User: The target is the putative Fis-like DNA-binding protein from Candidatus Nucleicultrix amoebiphila.

Target sequence: MKSKHSTGLAQLIEEKLDIYFARLNGACSKGCLYEQIIREVEKPLLKATLKVAQGNKLKASEMLGINRNTLRKKLKEHALE

Starting binder: SNEEEFRREIREILRELIRMLREAARELREGERRNLDEILAIGLIGAFINIVLMPEFDDEELRRLAREFREAFEEALIAYLRQKAREMENNQ

Predicted complex (target, then binder):
Amino acid sequence: MKSKHSTGLAQLIEEKLDIYFARLNGACSKGCLYEQIIREVEKPLLKATLKVAQGNKLKASEMLGINRNTLRKKLKEHALE
Amino acid sequence: SNEEEFRREIREILRELIRMLREAARELREGERRNLDEILAIGLIGAFINIVLMPEFDDEELRRLAREFREAFEEALIAYLRQKAREMENNQ
Repeated sequence: MKSKHSTGLAQLIEEKLDIYFARLNGACSKGCLYEQIIREVEKPLLKATLKVAQGNKLKASEMLGINRNTLRKKLKEHALE
Repeated sequence: SNEEEFRREIREILRELIRMLREAARELREGERRNLDEILAIGLIGAFINIVLMPEFDDEELRRLAREFREAFEEALIAYLRQKAREMENNQ
């Protein structure tokens, strides 16, 4: 196995992360990547939960293990009302 | 080129993640039990690809695969949550 192939992906990921953080340069401080990744997973999770709960937010909050106020805030953040 | 090979590798990864999600969804609908953590781990890998690796690519196939990934991820989540809802009714 060539080290370039096994470390090539890791090196490219590091380069893309450097580009990503350079583009943020003061626009988004600490935690921005984490927040973006979480939001990307969170939106489809909320959509799927509401669909299974048939729009019932109490049931959806119970399925997610969060209180209704937290669910309402997250739905507004993702424009899922 | 190195960039072209990298894009090909990313497309292959996305196709594999989509296959895994669709298989998980099918198995869940057929009554098999699956952990949410595997589905979420696949979702996190896809989110990383979409946020970090893809923004600099002008590649129509990658964009199509990203949309297909999001659809498959949602499908797998729905299938999992329906199984969970059925289990909650039976156990409680």

Expert: All structures and binding effects here, however plausible, are computed rather than measured.

User: What's the effect of Gly43Trp + Val52Trp on binding?

Expert: Negative, and strongly so in the prediction. Binder Gly43 originally grazes target Val41, while binder Val52 rests against target Lys16 and Leu17. The variant has no reliable docking arrangement. Either tryptophan could be too bulky, but their effects can't be separated.

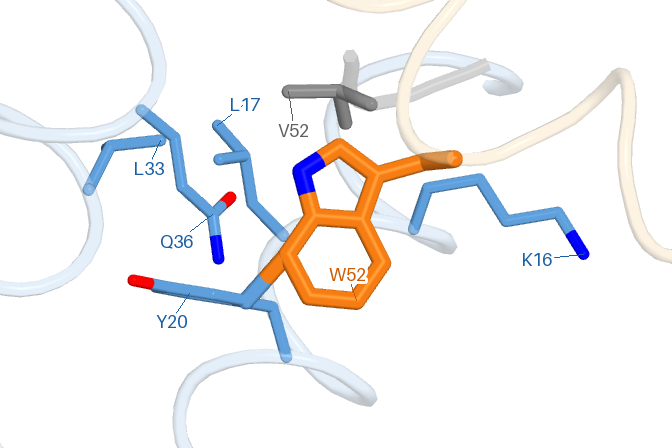
Val52Trp near target Lys16 and Leu17, with the old side chain gray, the new one orange and target residues blue. Dashes in these pictures mark polar contacts in a single prediction; the text follows the consensus of the predictions, so the two can differ.

User: Does Phe48Leu + Arg82Gln reduce affinity?

Expert: Yes, predicted affinity falls. In the template, still the starting binder, Phe48 meets target Ile13 and Leu17, and Arg82 meets target Val52. Both replacements are shorter and may cover these hydrophobic spots less well, though the variant's placement is too uncertain to tell.

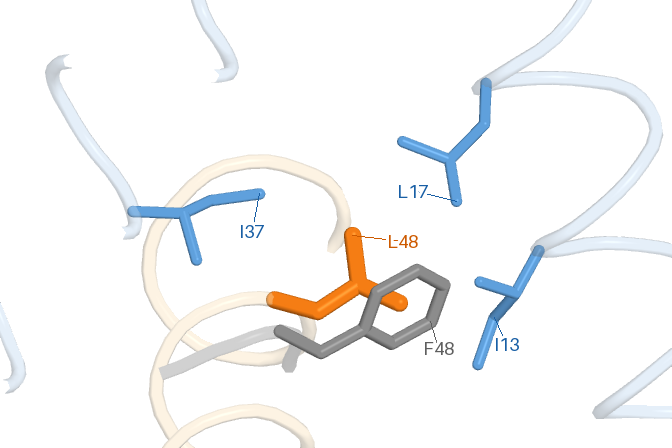
Phe48Leu beside target Ile13, Leu17 and Ile37.

User: Quick sanity check on Gly43Ser + Leu77Glu: gain, loss, or wash?

Expert: A large predicted loss, with no dependable binding mode. Binder Leu77 normally sits against target Pro44 and Leu45, where burying a charge would be costly. Serine could also crowd the approach to target Val41.

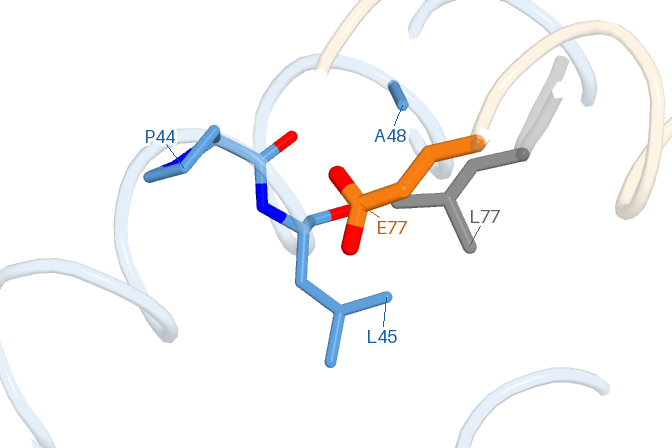
Leu77Glu beside target Pro44, Leu45 and Ala48.

User: Identify the impact of Gly43Val + Ile51Leu + Phe73Ile on binding strength.

Expert: Modelled binding strength drops sharply. The template's Ile51 touches target Tyr20, Gln36 and Ile37, and its Phe73 covers target Val41 and Pro44. The new side chains are all hydrophobic, so shape may be the problem, but no convincing complex emerges to show where.

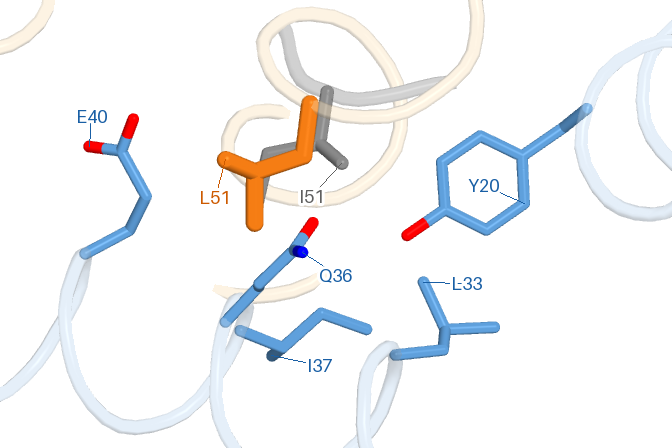
Ile51Leu among target Tyr20, Leu33, Gln36, Ile37 and Glu40.

User: Does Glu74Tyr + Leu77Glu + Leu81Glu bind less or more avidly than the template?

Expert: Far less avidly, as predicted, and without a trustworthy pose. Tyrosine cannot keep binder Glu74's salt bridge to target Lys47. The new glutamates replace leucines that cover a largely nonpolar strip: target Pro44, Leu45, Ala48, Thr49, Val52 and Met63. Charge probably suits that strip poorly.

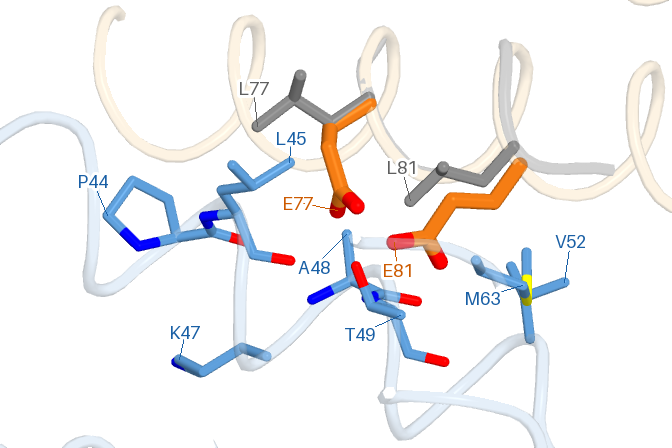
Leu81Glu and Leu77Glu, overlaid on the template's pose, near target Pro44, Leu45, Ala48 and Met63.

User: What does Phe6Trp + Leu77Phe do to binding?

Expert: Negative, by prediction. Binder Phe6 lies against target Leu9 and Leu12, and binder Leu77 against target Pro44 and Leu45. Larger rings may not fit one of these sites, but the docking is too uncertain to confirm that.

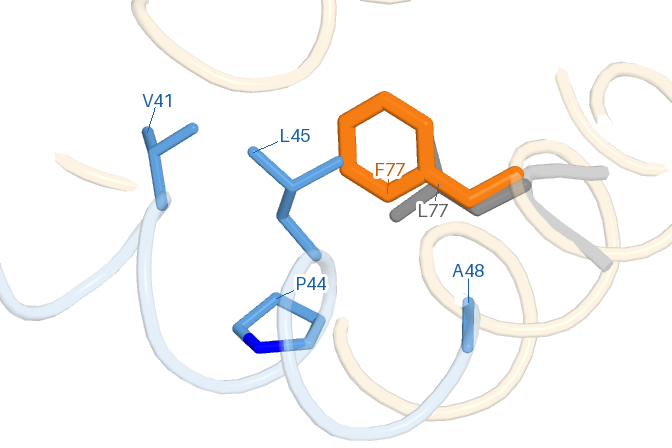
Leu77Phe beside target Val41, Pro44, Leu45 and Ala48.

User: Does Glu56Asp reduce affinity?

Expert: No, computed affinity seems steady. The shorter acid in the binder's loop keeps the salt bridge to target Arg23, although binder Glu74 loses its packing against target Lys47. The template stays.

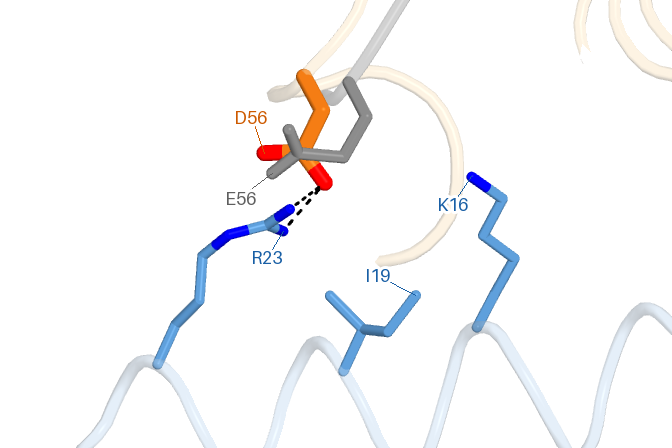
Glu56Asp near target Lys16, Ile19 and Arg23.

User: Leu40Ile + Ala85Ser: gain, loss, or wash?

Expert: A predicted wash, so neither is kept. Binder residue 40 only brushes target Val41 either way. Binder residue 85 stays lightly against target Val52, trading a faint contact with Met63 for one with Lys59. Elsewhere, contacts with target Tyr20 and Leu17 slip, at no evident cost.

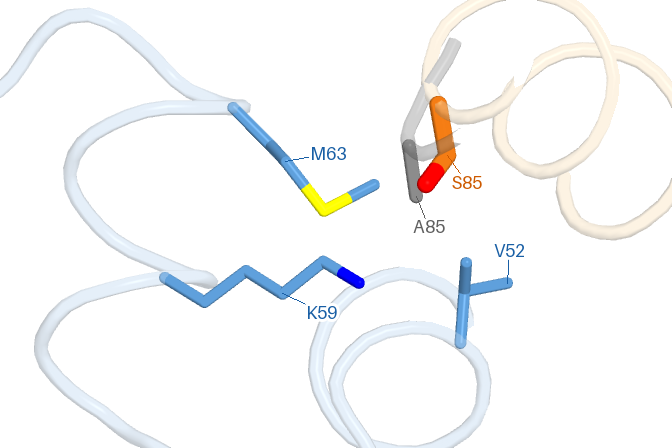
Ala85Ser near target Val52, Lys59 and Met63.

User: Identify the impact of Glu74Met on binding strength.

Expert: Predicted binding strength increases. In the binder's third helix, glutamate engages only target Lys47. Methionine gives up that salt bridge but nestles against target Pro44, Lys47 and Ala48, while binder Phe48 gains target Ile37. Broader nonpolar contact seems to outweigh the charge pair. This becomes the template.

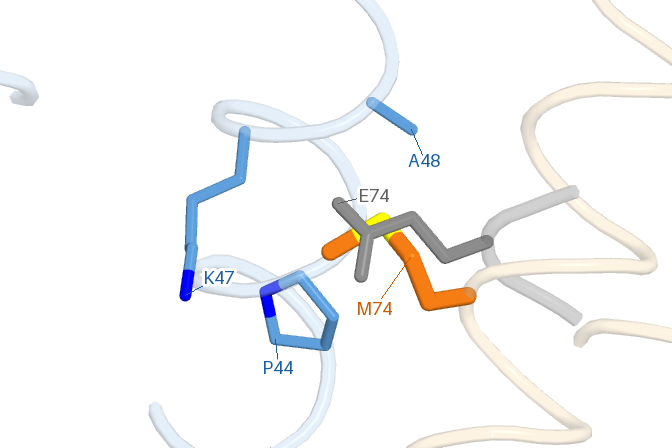
Glu74Met beside target Pro44, Lys47 and Ala48.

User: Does Leu40Lys + Leu44Ile + Glu56Ile bind less or more avidly than this template?

Expert: Less avidly, according to the prediction. Binder Ile56 touches target Lys16 and Ile19 but forfeits the Arg23 salt bridge. Binder Ile44 only skims target Ile37 and Val41, where leucine sat firmly against Val41, and binder Lys40 stays marginal. The lost charge pair is a plausible cause, though it isn't isolated.

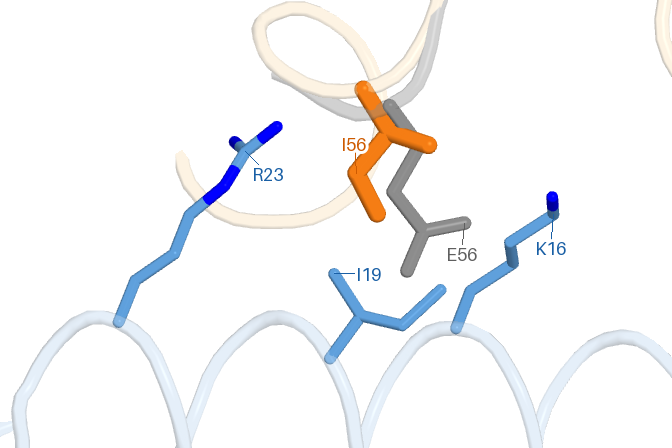
Glu56Ile near target Lys16, Ile19 and Arg23, with the template overlaid on the new pose.

User: What's the effect of Leu40Val + Ile51Met?

Expert: Negative, as modelled. Binder residue 40 remains peripheral. Met51 keeps target Gln36 and Glu40 but loses Ile37, and binder Asn50 loses its hydrogen bond to target Glu40. Branched isoleucine may fit this site better.

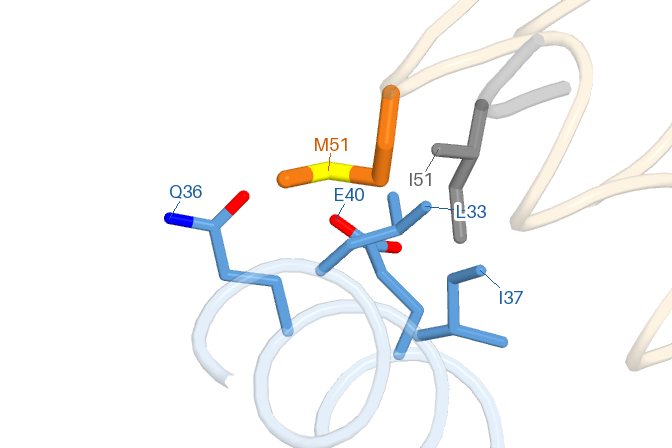
Ile51Met among target Leu33, Gln36, Ile37 and Glu40.

User: Does Phe73Tyr reduce affinity?

Expert: No, predicted affinity holds. The ring still covers target Val41 and Pro44, and its hydroxyl adds a hydrogen bond to the Val41 backbone. Binder Phe48 loses target Ile37, perhaps offsetting that. The template keeps Phe73.

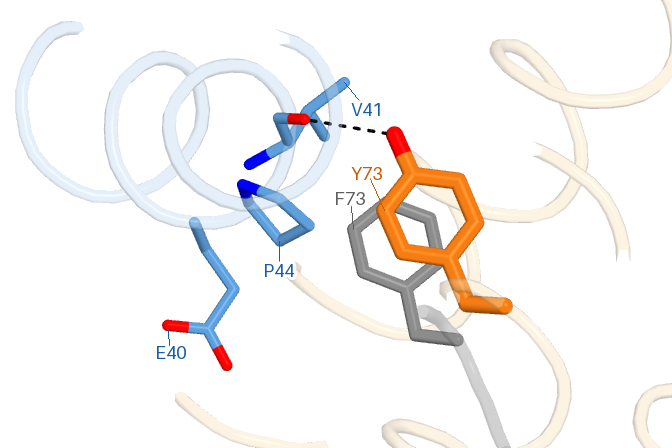
Phe73Tyr beside target Glu40, Val41 and Pro44.

User: Quick check on Leu44Ala + Glu56Asp: gain, loss, or wash?

Expert: A predicted gain, and both enter the template. Binder Asp56 now forms salt bridges with target Lys16 and Arg23, where glutamate reached only Arg23. Binder Ala44 trades leucine's firm contact with target Val41 for light ones with Ile37 and Val41. Glu56Asp alone was neutral in the earlier template, so the smaller alanine may help the loop settle, but neither earns sole credit.

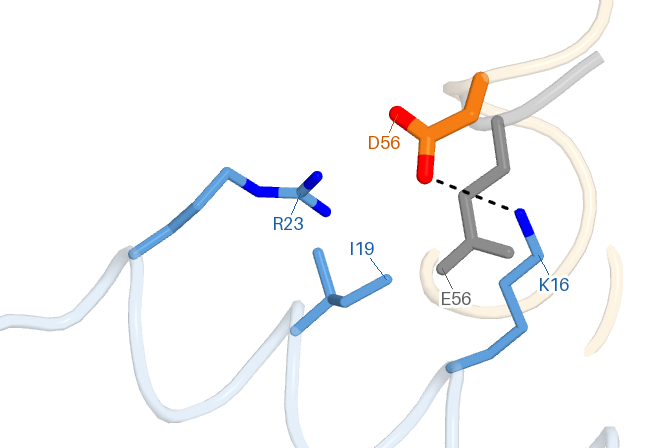
Glu56Asp near target Lys16, Ile19 and Arg23, with the preceding template overlaid on the new pose.

User: Identify the impact of Phe6Leu + Arg82Lys.

Expert: Computed binding strength is essentially unaffected. Binder Leu6 keeps target Leu12 and Lys16 but lets go of Leu9, and binder Lys82 meets target Val52 as arginine does. Binder Asn2 and Leu40 pick up contacts with target Leu12 and Val41, respectively. The template is unchanged.

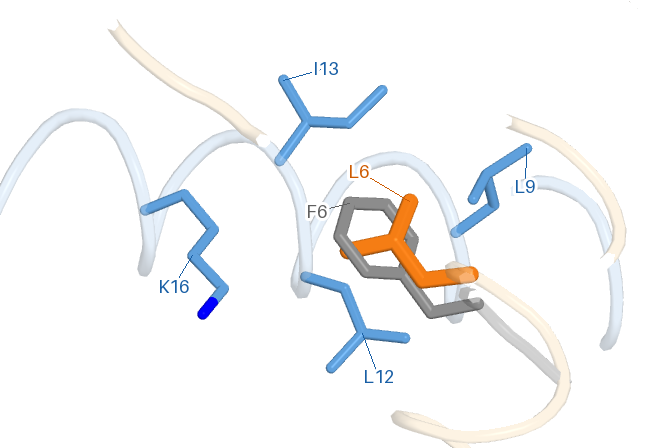
Phe6Leu near target Leu9, Leu12, Ile13 and Lys16.

User: Does Phe6Gln + Ile13Leu + Ala85Leu bind less or more avidly?

Expert: More avidly, the prediction says, and all three join the template. Binder Gln6 gives up target Leu9 and Lys16, keeps Leu12 and hydrogen bonds to Glu15. Binder residue 13 loses its faint touch on target Leu9, while binder Ile10 gains target Leu12. Binder Leu85 fills out against target Val52, Lys59 and Met63, which alanine hardly reaches. Both the hydrogen bond and the fuller packing could contribute.

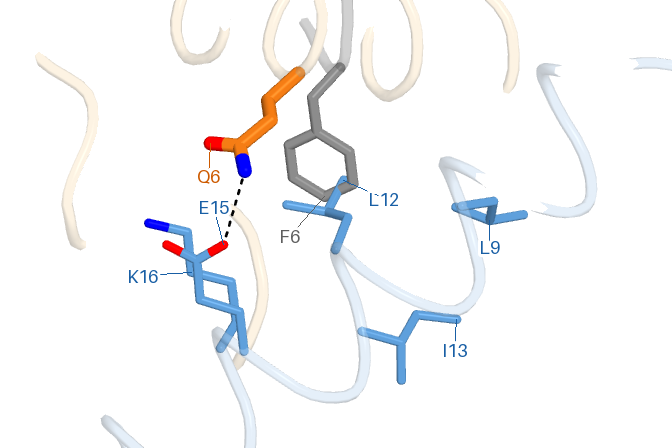
Phe6Gln near target Leu9, Leu12, Glu15 and Lys16.

User: What's the effect of Lys84Phe?

Expert: Neutral, by prediction, so it isn't kept. The ring contacts target Met63 much as lysine does, and binder Met88 loses target Glu62.

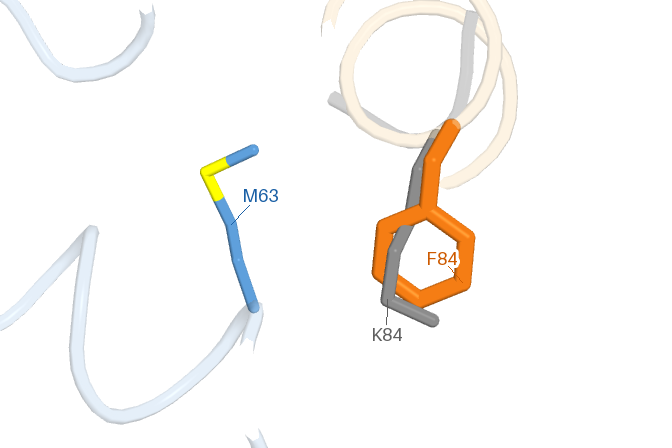
Lys84Phe beside target Met63.

User: Which design is best overall, and what does this target want?

Expert: The best carries Phe6Gln + Ile13Leu + Leu44Ala + Glu56Asp + Glu74Met + Ala85Leu. Its predicted binding is far better than the starting binder's, with a confidently modelled interface.

Final sequence: SNEEEQRREIRELLRELIRMLREAARELREGERRNLDEILAIGAIGAFINIVLMPDFDDEELRRLAREFREAFMEALIAYLRQKLREMENNQ

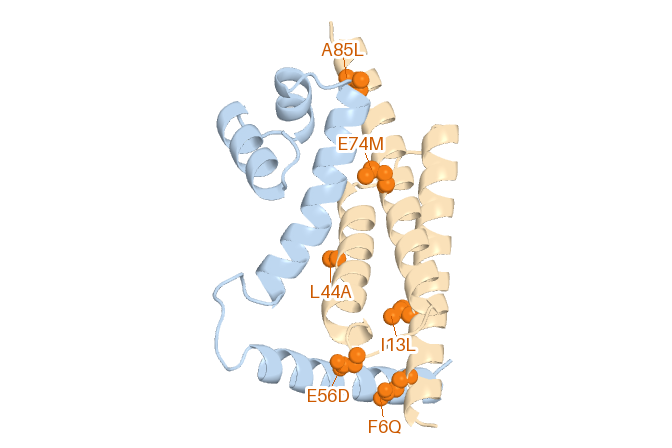
The final complex, target pale blue and binder pale orange, with substituted side chains as orange spheres.

The predictions favor two hydrophobic contact surfaces. On the binder's second helix, Phe48, Ile51, Val52 and Leu53 cover the patch around target Ile13, Leu17, Leu33 and Ile37. On the third, an aromatic ring at 73, Met74, Leu77, Ile78, Leu81 and Leu85 follow the target from Val41 to Met63.

Around these, they favor matched polar partners: binder Asp56 for target Lys16 and Arg23, Asn50 for target Glu40, and Gln6 for target Glu15. Small residues appear to suit binder positions 43 and 44, while 84 tolerates lysine or phenylalanine.

The changes to avoid are replacing binder Gly43, putting charge at 77 or 81, adding bulk at 52 or 77, reshaping Phe48 or Ile51, and removing the acid at 56. Each appears only alongside other substitutions, so these cautions are inferences.